# Reshaping an antibody against a Blautia helix-turn-helix protein

An aspartate stood out on the target, a helix-turn-helix domain-containing protein from Blautia. Sitting in a loop, it offered both a negative charge and an accessible backbone to the starting binder, an antibody Fv.

Target: MEYNKTELKKYNYLIGQKIKVIRDLKGFKQDYVSEKLGISSGHYSNIENGHKTCTLYILIKLCQILDTTPNEILSDCVPLDHDEKETFIIEMQRSLKADEKEFLVAFQMILNKYLEDKR

Starting design: VH: QVQLVQSGAEVKKPGSSVKVSCKASGYTFTSYQISWVRQAPGQGLEYLGIINPEVGNPNYNEKFKGRVTITADKSTSTAYMELSSLRSEDTAVYYCARSNFGYRHRSQVADVWGQGTMVTVSS VL: DVVMTQSPLSLPVTLGQPASISCRSSQSLQKLFGKPLLYWFQQRPGQSPRRLIYEVSNRASGVPDRFSGSGSGTDFTLKISRVEAEDVGVYYCMQVHKRVFTFGQGTKLEIK

Modelled complex:
Amino acid sequence: MEYNKTELKKYNYLIGQKIKVIRDLKGFKQDYVSEKLGISSGHYSNIENGHKTCTLYILIKLCQILDTTPNEILSDCVPLDHDEKETFIIEMQRSLKADEKEFLVAFQMILNKYLEDKR
Amino acid sequence: QVQLVQSGAEVKKPGSSVKVSCKASGYTFTSYQISWVRQAPGQGLEYLGIINPEVGNPNYNEKFKGRVTITADKSTSTAYMELSSLRSEDTAVYYCARSNFGYRHRSQVADVWGQGTMVTVSS
Amino acid sequence: DVVMTQSPLSLPVTLGQPASISCRSSQSLQKLFGKPLLYWFQQRPGQSPRRLIYEVSNRASGVPDRFSGSGSGTDFTLKISRVEAEDVGVYYCMQVHKRVFTFGQGTKLEIK
């Protein structure tokens, strides 16, 4: 399977930043976490800054070390491409009754607010 | 059972330093961060900083950065706050409090406080 | 930086009557998941602060059920359904952001 490199870089960045926020809240230094993970400090630093992919194994271990959940670490990776979500919502609105259209508009507003708050 | 017991009252001259201790008992010391908060006479509560005793990674209120030093000694389960270059406005009761910040488990933020240490700065 | 503003700053109350203390933040404390890190403390005369309410609306252990917290966004409230003599003291709201504690100015509750 061939990955979209731009999308991969985006997800790596978002995941890395969330890991950093959680580590900072716990008051841990990077070298403490990297030692607990059994990887080099440089490798760990590259995960936080988005230069390396956080593997599933590392994600699981990070949840244990940081006392967190995959949902918290991955929370910013919910569909963040506004254009893709907007296109889907527009197509659904065209095929739905007016009542269902009001529901989709409300859901769109929630997603837009979430994306703005993340900036 | 869970307790934070602080060192006794101190009287200091301007320009000197004070170091207040906070000894923890009844829980795993390295499982909680220790924060320091002060209260000048007749005034509200003011945050000074916090430390994770497991790794010794302190964070300070910018107002006090450069004058405050927070440390922890795992072997004695004791946290310390040192404030240097004391001035009369540093006269206050100094408190320690513990916190555990959780995402999977519920956070226990400032759930236990020390008894307070009166520090008086006068010439 | 977040600023926490309490009102009123002085609250004389008749025994047995309700009391309400407001706390407003300069920025929304709302989270996508979970409750805001918003706390209420009681400081009785001559004592250390005691946590009453954690995460907006949860009573700490040993806190009577006459104390309740509510709110969202920027506006939060501590209520005492029937004030008792032992409730005299100063009440503080506090929020936590990146391990920094920010307290309100305090509300002094007195029996009139």

All structures and binding effects here came from computation, not measurement. H: and L: mark the binder's heavy and light chains, each numbered sequentially, while target residues have no prefix.

That aspartate, D67, met H:Y103, H:R104 and H:H105 of CDR-H3. Nearby, the target backbone from D24 to G27 hydrogen-bonded with H:Q33, H:N52, H:N57 and L:R99. Each round modified the working design, meaning the best one so far.

## Round 1: H:N57T + H:H105E

The model said H:N57T + H:H105E weakened the interface, so the starting design stayed. H:N57, in CDR-H2, had hydrogen-bonded to the G27 backbone, and H:H105 to D67. The variant could not be placed reliably, but threonine may have lacked the reach, and glutamate may have repelled the aspartate.

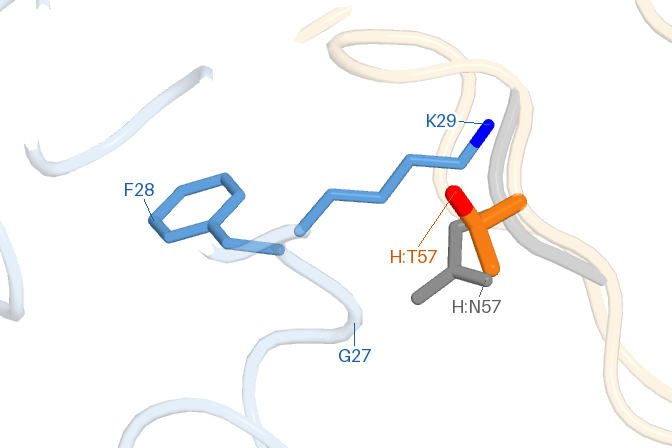
H:N57T overlaid on the earlier pose near G27, F28 and K29, with the old side chain gray, the new one orange and target residues blue. Dashes in these pictures mark polar contacts in a single prediction; the discussion ignores those that don't recur across predictions.

## Round 2: H:N57V + H:F101W

The predicted interaction between the target and the H:N57V + H:F101W variant suffered badly, and the pair was dropped. Valine could not supply asparagine's side-chain hydrogen bond to G27. H:F101, in CDR-H3, had rested against L25, where tryptophan was perhaps too bulky. No dependable structure emerged to confirm either idea.

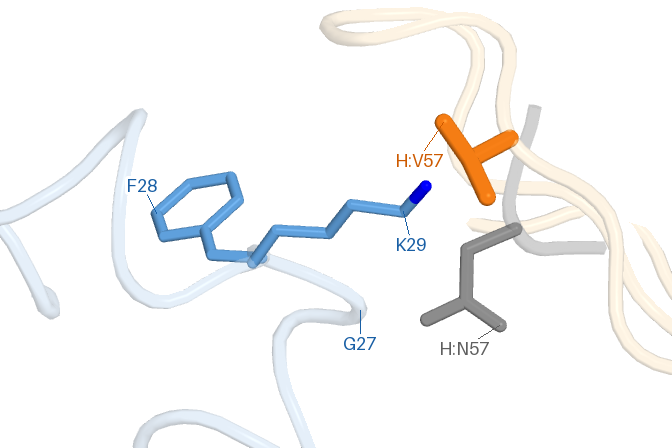
H:N57V beside G27, F28 and K29.

## Round 3: H:G102E + H:R104T

After H:G102E + H:R104T, the binder was expected to bind far more loosely, and neither was kept. H:R104 had formed a salt bridge with D67, while H:G102 only grazed K26 and D67. The new arrangement was uncertain, but removing a positive charge and adding a negative one plausibly made this loop a poor partner for an aspartate.

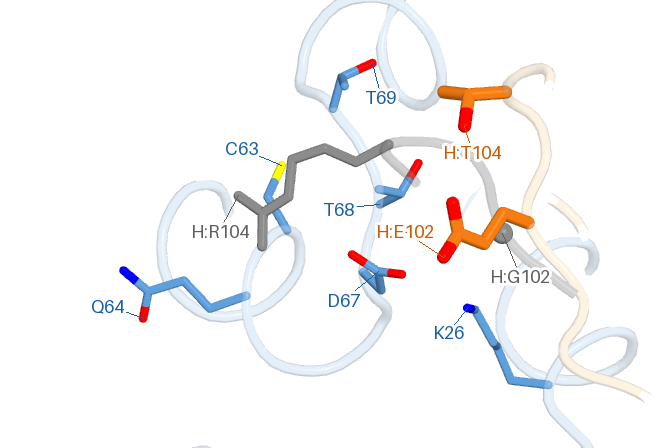
H:G102E + H:R104T on the earlier pose, near K26, D67 and T68.

## Round 4: H:E54D + H:R104L

Introducing H:E54D + H:R104L gave looser predicted binding, leaving the working design unchanged. H:E54, in CDR-H2, had leaned on Y32 and hydrogen-bonded to it, a reach that the shorter aspartate might not manage. Leucine, like threonine before it, could not form the D67 salt bridge. The variant's own contacts remained unresolved.

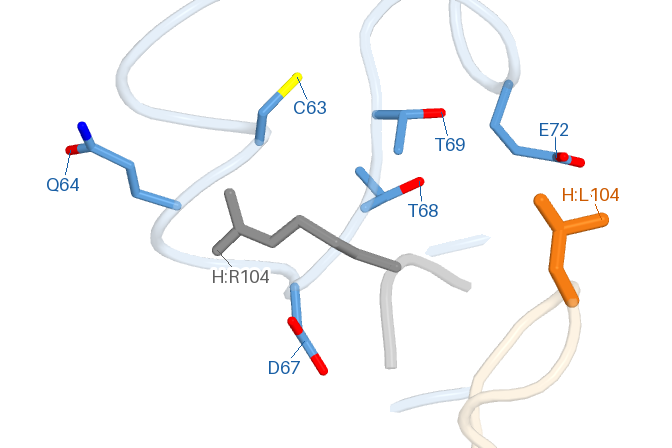
H:R104L on the earlier pose, near Q64, D67 and T68.

## Round 5: H:N57D + H:Y103F

Versus the working design, H:N57D + H:Y103F was modelled to bind worse and was set aside. H:D57 still touched K29 but lost the hydrogen bond to G27, perhaps because aspartate lacks asparagine's donor group. H:F103 kept tyrosine's contacts with I22, L25, T68 and E72 and added K26, yet lost its backbone bond to D67. That bond never involved the missing hydroxyl, suggesting the loop had settled differently.

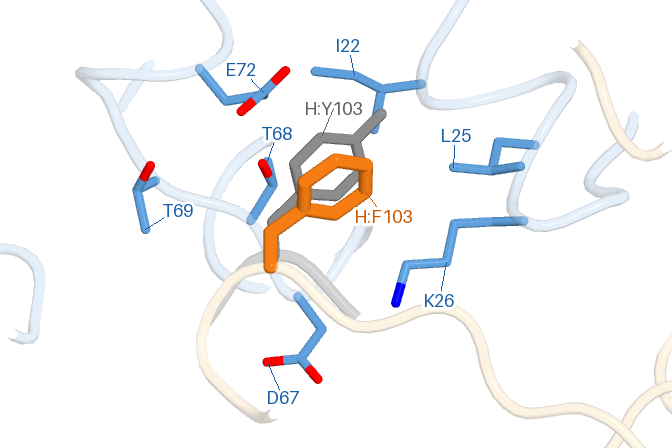
H:Y103F near I22, L25, D67 and E72, with the old binder laid onto the new pose.

## Round 6: H:Y103H + L:R99Q

According to the model, H:Y103H + L:R99Q greatly weakened the interface, and both were discarded. Histidine, being smaller, may have filled tyrosine's place beside I22 and L25 poorly. L:R99, in CDR-L3, had lain along L25 and G27 and bonded to the D24 backbone, which glutamine might not reach. There was no trustworthy pose to check.

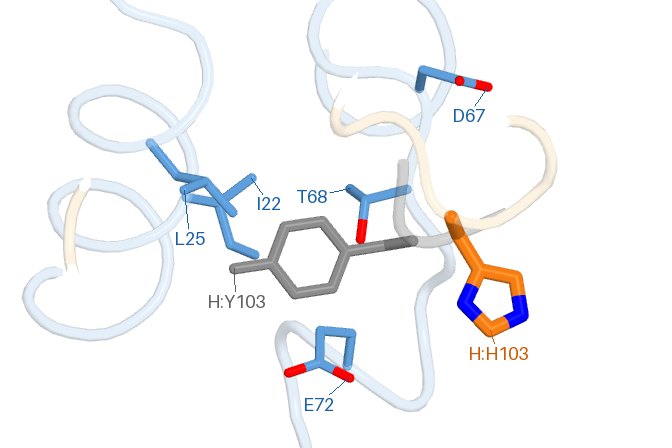
H:Y103H on the earlier pose, among I22, L25, T68 and E72.

## Round 7: H:N57W + L:R99K

With H:N57W + L:R99K, the computed interaction suffered heavily, so the working design stood. Both original residues had bonded to target backbone, at G27 and D24 respectively. Tryptophan may have crowded that turn, while lysine kept arginine's charge without its flat, hydrogen-bonding tip. The variant's position was too uncertain to tell which mattered.

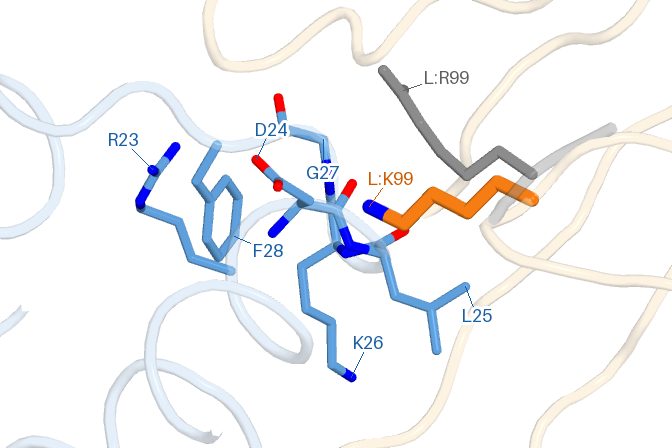
L:R99K on the earlier pose, beside D24, L25 and G27.

## Round 8: H:G102A + L:R99W

After H:G102A + L:R99W, predicted binding was much looser, and the pair was rejected. Tryptophan removed the arginine that had reached D24. Alanine added only a methyl group near K26 and D67, but might have restricted a bend that glycine allowed. Again, the new contacts could not be established.

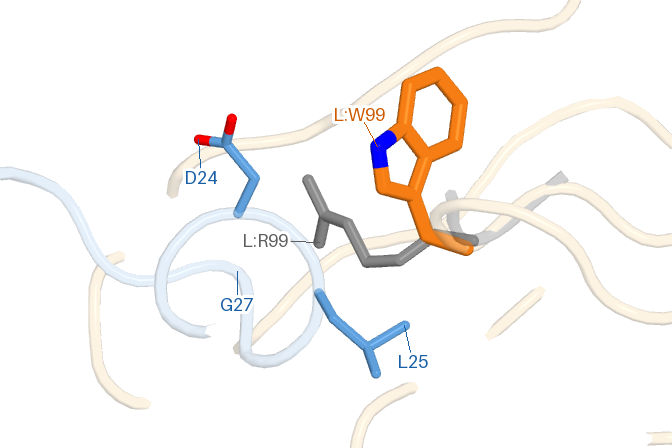
L:R99W on the earlier pose, beside D24, L25 and G27.

## Round 9: H:S107G + L:L37Y

Introducing H:S107G + L:L37Y gave tighter predicted binding, and this became the working design. In CDR-L1, L:L37 had made no lasting contact, whereas tyrosine reached L25. Position H:107 had no steady contact before or after, so any effect of glycine was probably on the shape of CDR-H3.

The binder also shifted. H:R104 gained a hydrogen bond from its backbone to D67, while H:Y103 left E72 and L:R99 lost its bond to D24. Either replacement could have driven the gain.

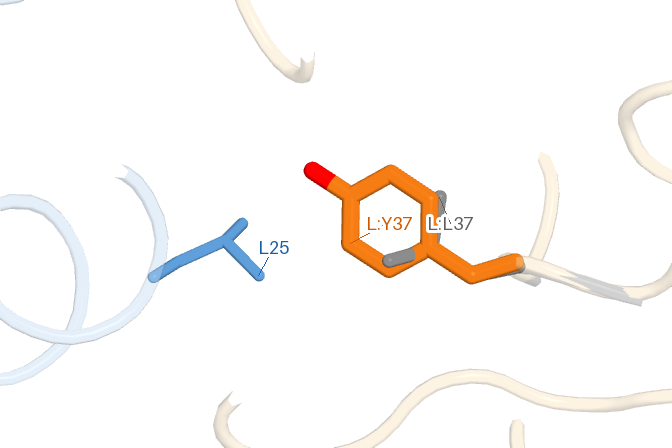
L:L37Y beside L25, with the old binder laid onto the new pose.

## Round 10: H:E54F + L:F33H

Versus the new working design, H:E54F + L:F33H was predicted to bind far worse and was dropped. H:F54 still touched Y32 but could not hydrogen-bond to it. In CDR-L1, L:F33 had contacted N71 and S75; histidine gave up N71 and added a bond to the S75 backbone. As the pose moved, H:N52 lost contact with G27 and F28, and H:R104 lost its recently gained bond to D67. These losses apparently outweighed the new bond.

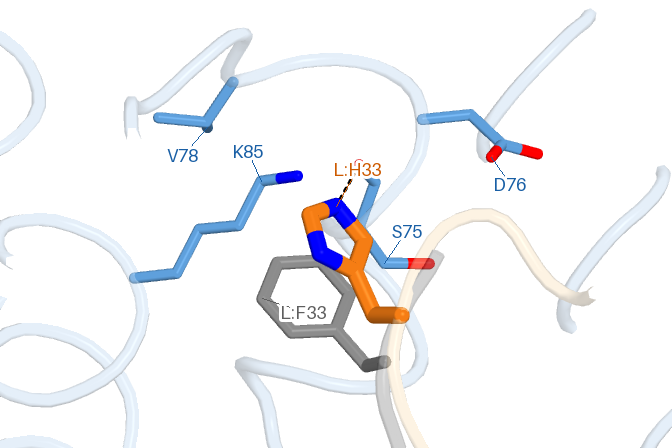
L:F33H near S75, D76 and V78, with the old binder laid onto the new pose.

## Round 11: H:F101L + L:F33V

The model said H:F101L + L:F33V weakened the interface, so both phenylalanines stayed. H:L101 retained L25 but lost K26, and L:V33 merely brushed N71 and E72, where the ring had pressed against N71 and S75. In the shifted pose, H:R104 traded a hydrogen bond to D67 for one to the T68 backbone. The smaller side chains probably buried less surface.

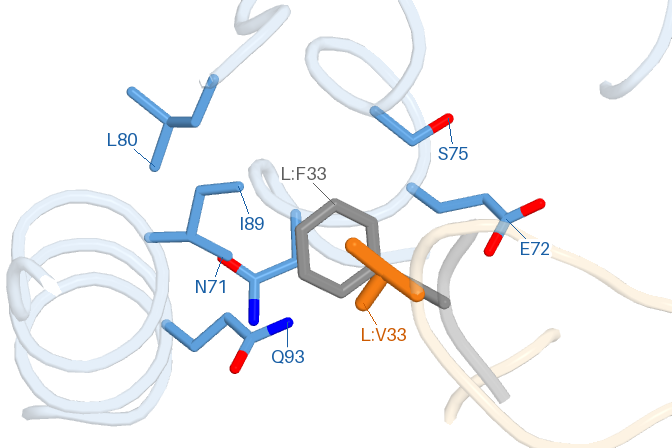
L:F33V near N71, E72 and S75.

## Round 12: H:Q108S + L:K31T

The modelled interaction benefited from H:Q108S + L:K31T, and both were carried forward. Their own contacts did not explain it: H:108 in CDR-H3 never engaged the target steadily, and L:31 in CDR-L1 only skimmed E72 either way.

The effect may have been indirect. The binder shifted, bringing L:L32 against E72 and letting L:F33 touch T68 and bond to E72 through its backbone. Meanwhile L:F33 left N71, and L:R99 stopped resting against D24.

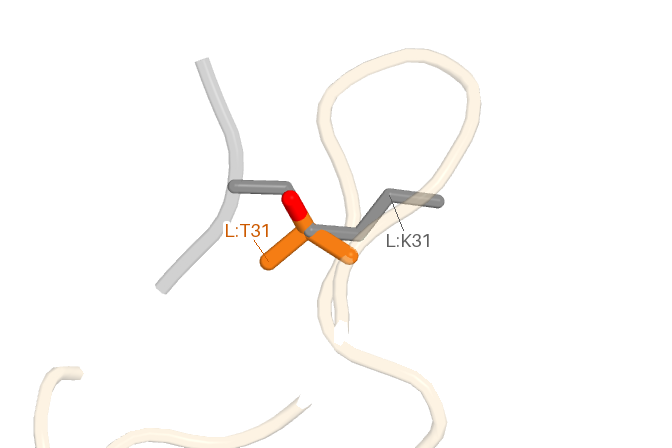
L:K31T with the old binder laid onto the new pose and no target residue near enough to draw.

## Round 13: L:K35S + L:Y37L

After L:K35S + L:Y37L, the binder was expected to bind tighter, and it became the working design. Position L:37 returned to leucine yet kept touching L25, so that contact did not require tyrosine. L:S35 lightly touched H82, where lysine had found no steady partner.

Elsewhere, L:L32 gained L25 and H:E54 gained F28, while H:N57 packed less against G27 and L:R99 gave up a bond to the D24 backbone. Fuller nonpolar cover of L25 may have helped, though neither replacement was tested alone.

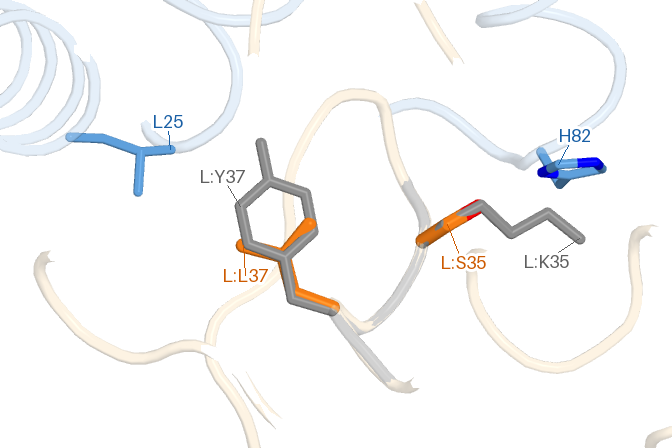
L:K35S + L:Y37L near L25 and H82, with the old binder laid onto the new pose.

## Round 14: H:F101D + H:Y103L

Introducing H:F101D + H:Y103L gave far looser computed binding, and neither was adopted. H:F101 had covered L25, an unwelcoming neighbor for a charged aspartate. By now H:Y103 lay against T68, T69 and Q93, hydrogen-bonding to Q93 and, through its backbone, to D67. Leucine offered neither ring nor hydroxyl. Both changes plausibly hurt, though the variant could not be positioned with confidence.

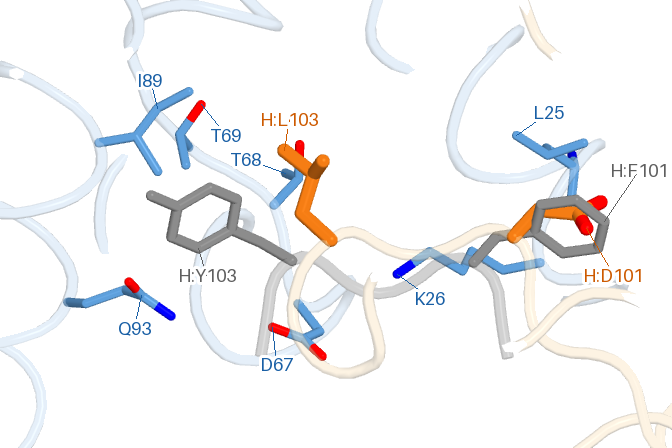
H:F101D + H:Y103L on the earlier pose, near L25, D67, T69 and Q93.

## What this target wants from a binder

The best design came from round 13 and was predicted to bind far better than the start. It carried H:S107G + H:Q108S + L:K31T + L:K35S.

Final design: VH: QVQLVQSGAEVKKPGSSVKVSCKASGYTFTSYQISWVRQAPGQGLEYLGIINPEVGNPNYNEKFKGRVTITADKSTSTAYMELSSLRSEDTAVYYCARSNFGYRHRGSVADVWGQGTMVTVSS VL: DVVMTQSPLSLPVTLGQPASISCRSSQSLQTLFGSPLLYWFQQRPGQSPRRLIYEVSNRASGVPDRFSGSGSGTDFTLKISRVEAEDVGVYYCMQVHKRVFTFGQGTKLEIK

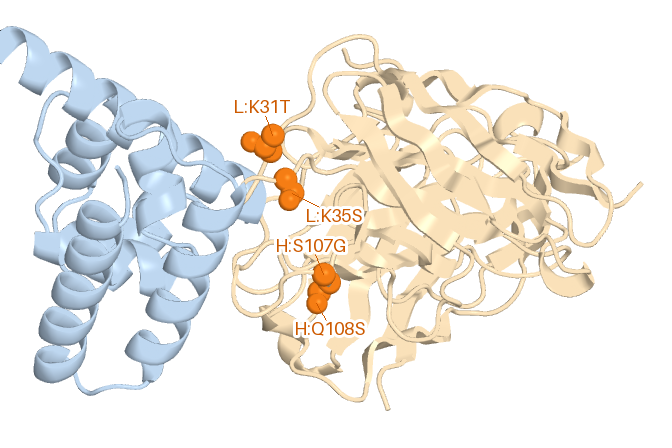
The final complex, with the target pale blue, the binder pale orange and side chains that differ from the start as orange spheres.

Because replacements came in pairs, preferences at single positions remained inferences. Around D67, the predictions favored positively charged H:R104, aromatic H:Y103 and small, flexible H:G102. Around L25, they favored nonpolar cover from H:F101, L:L32 and L:L37, alongside the long arginine at L:99.

Along the neighboring backbone, they favored the amide of H:N57, accompanied by H:Q33 and H:N52, which were never varied. Y32 was suited by hydrogen-bonding H:E54 beside the untested, nonpolar H:V55, and T68 and E72 by the ring of L:F33.

The predictions argued against adding acids near D67 or L25, shrinking the contacting aromatics, or replacing H:N57, H:R104 or L:R99. They favored keeping that core and using smaller side chains at the margins of CDR-H3 and CDR-L1, which may have let those loops settle more snugly against the target.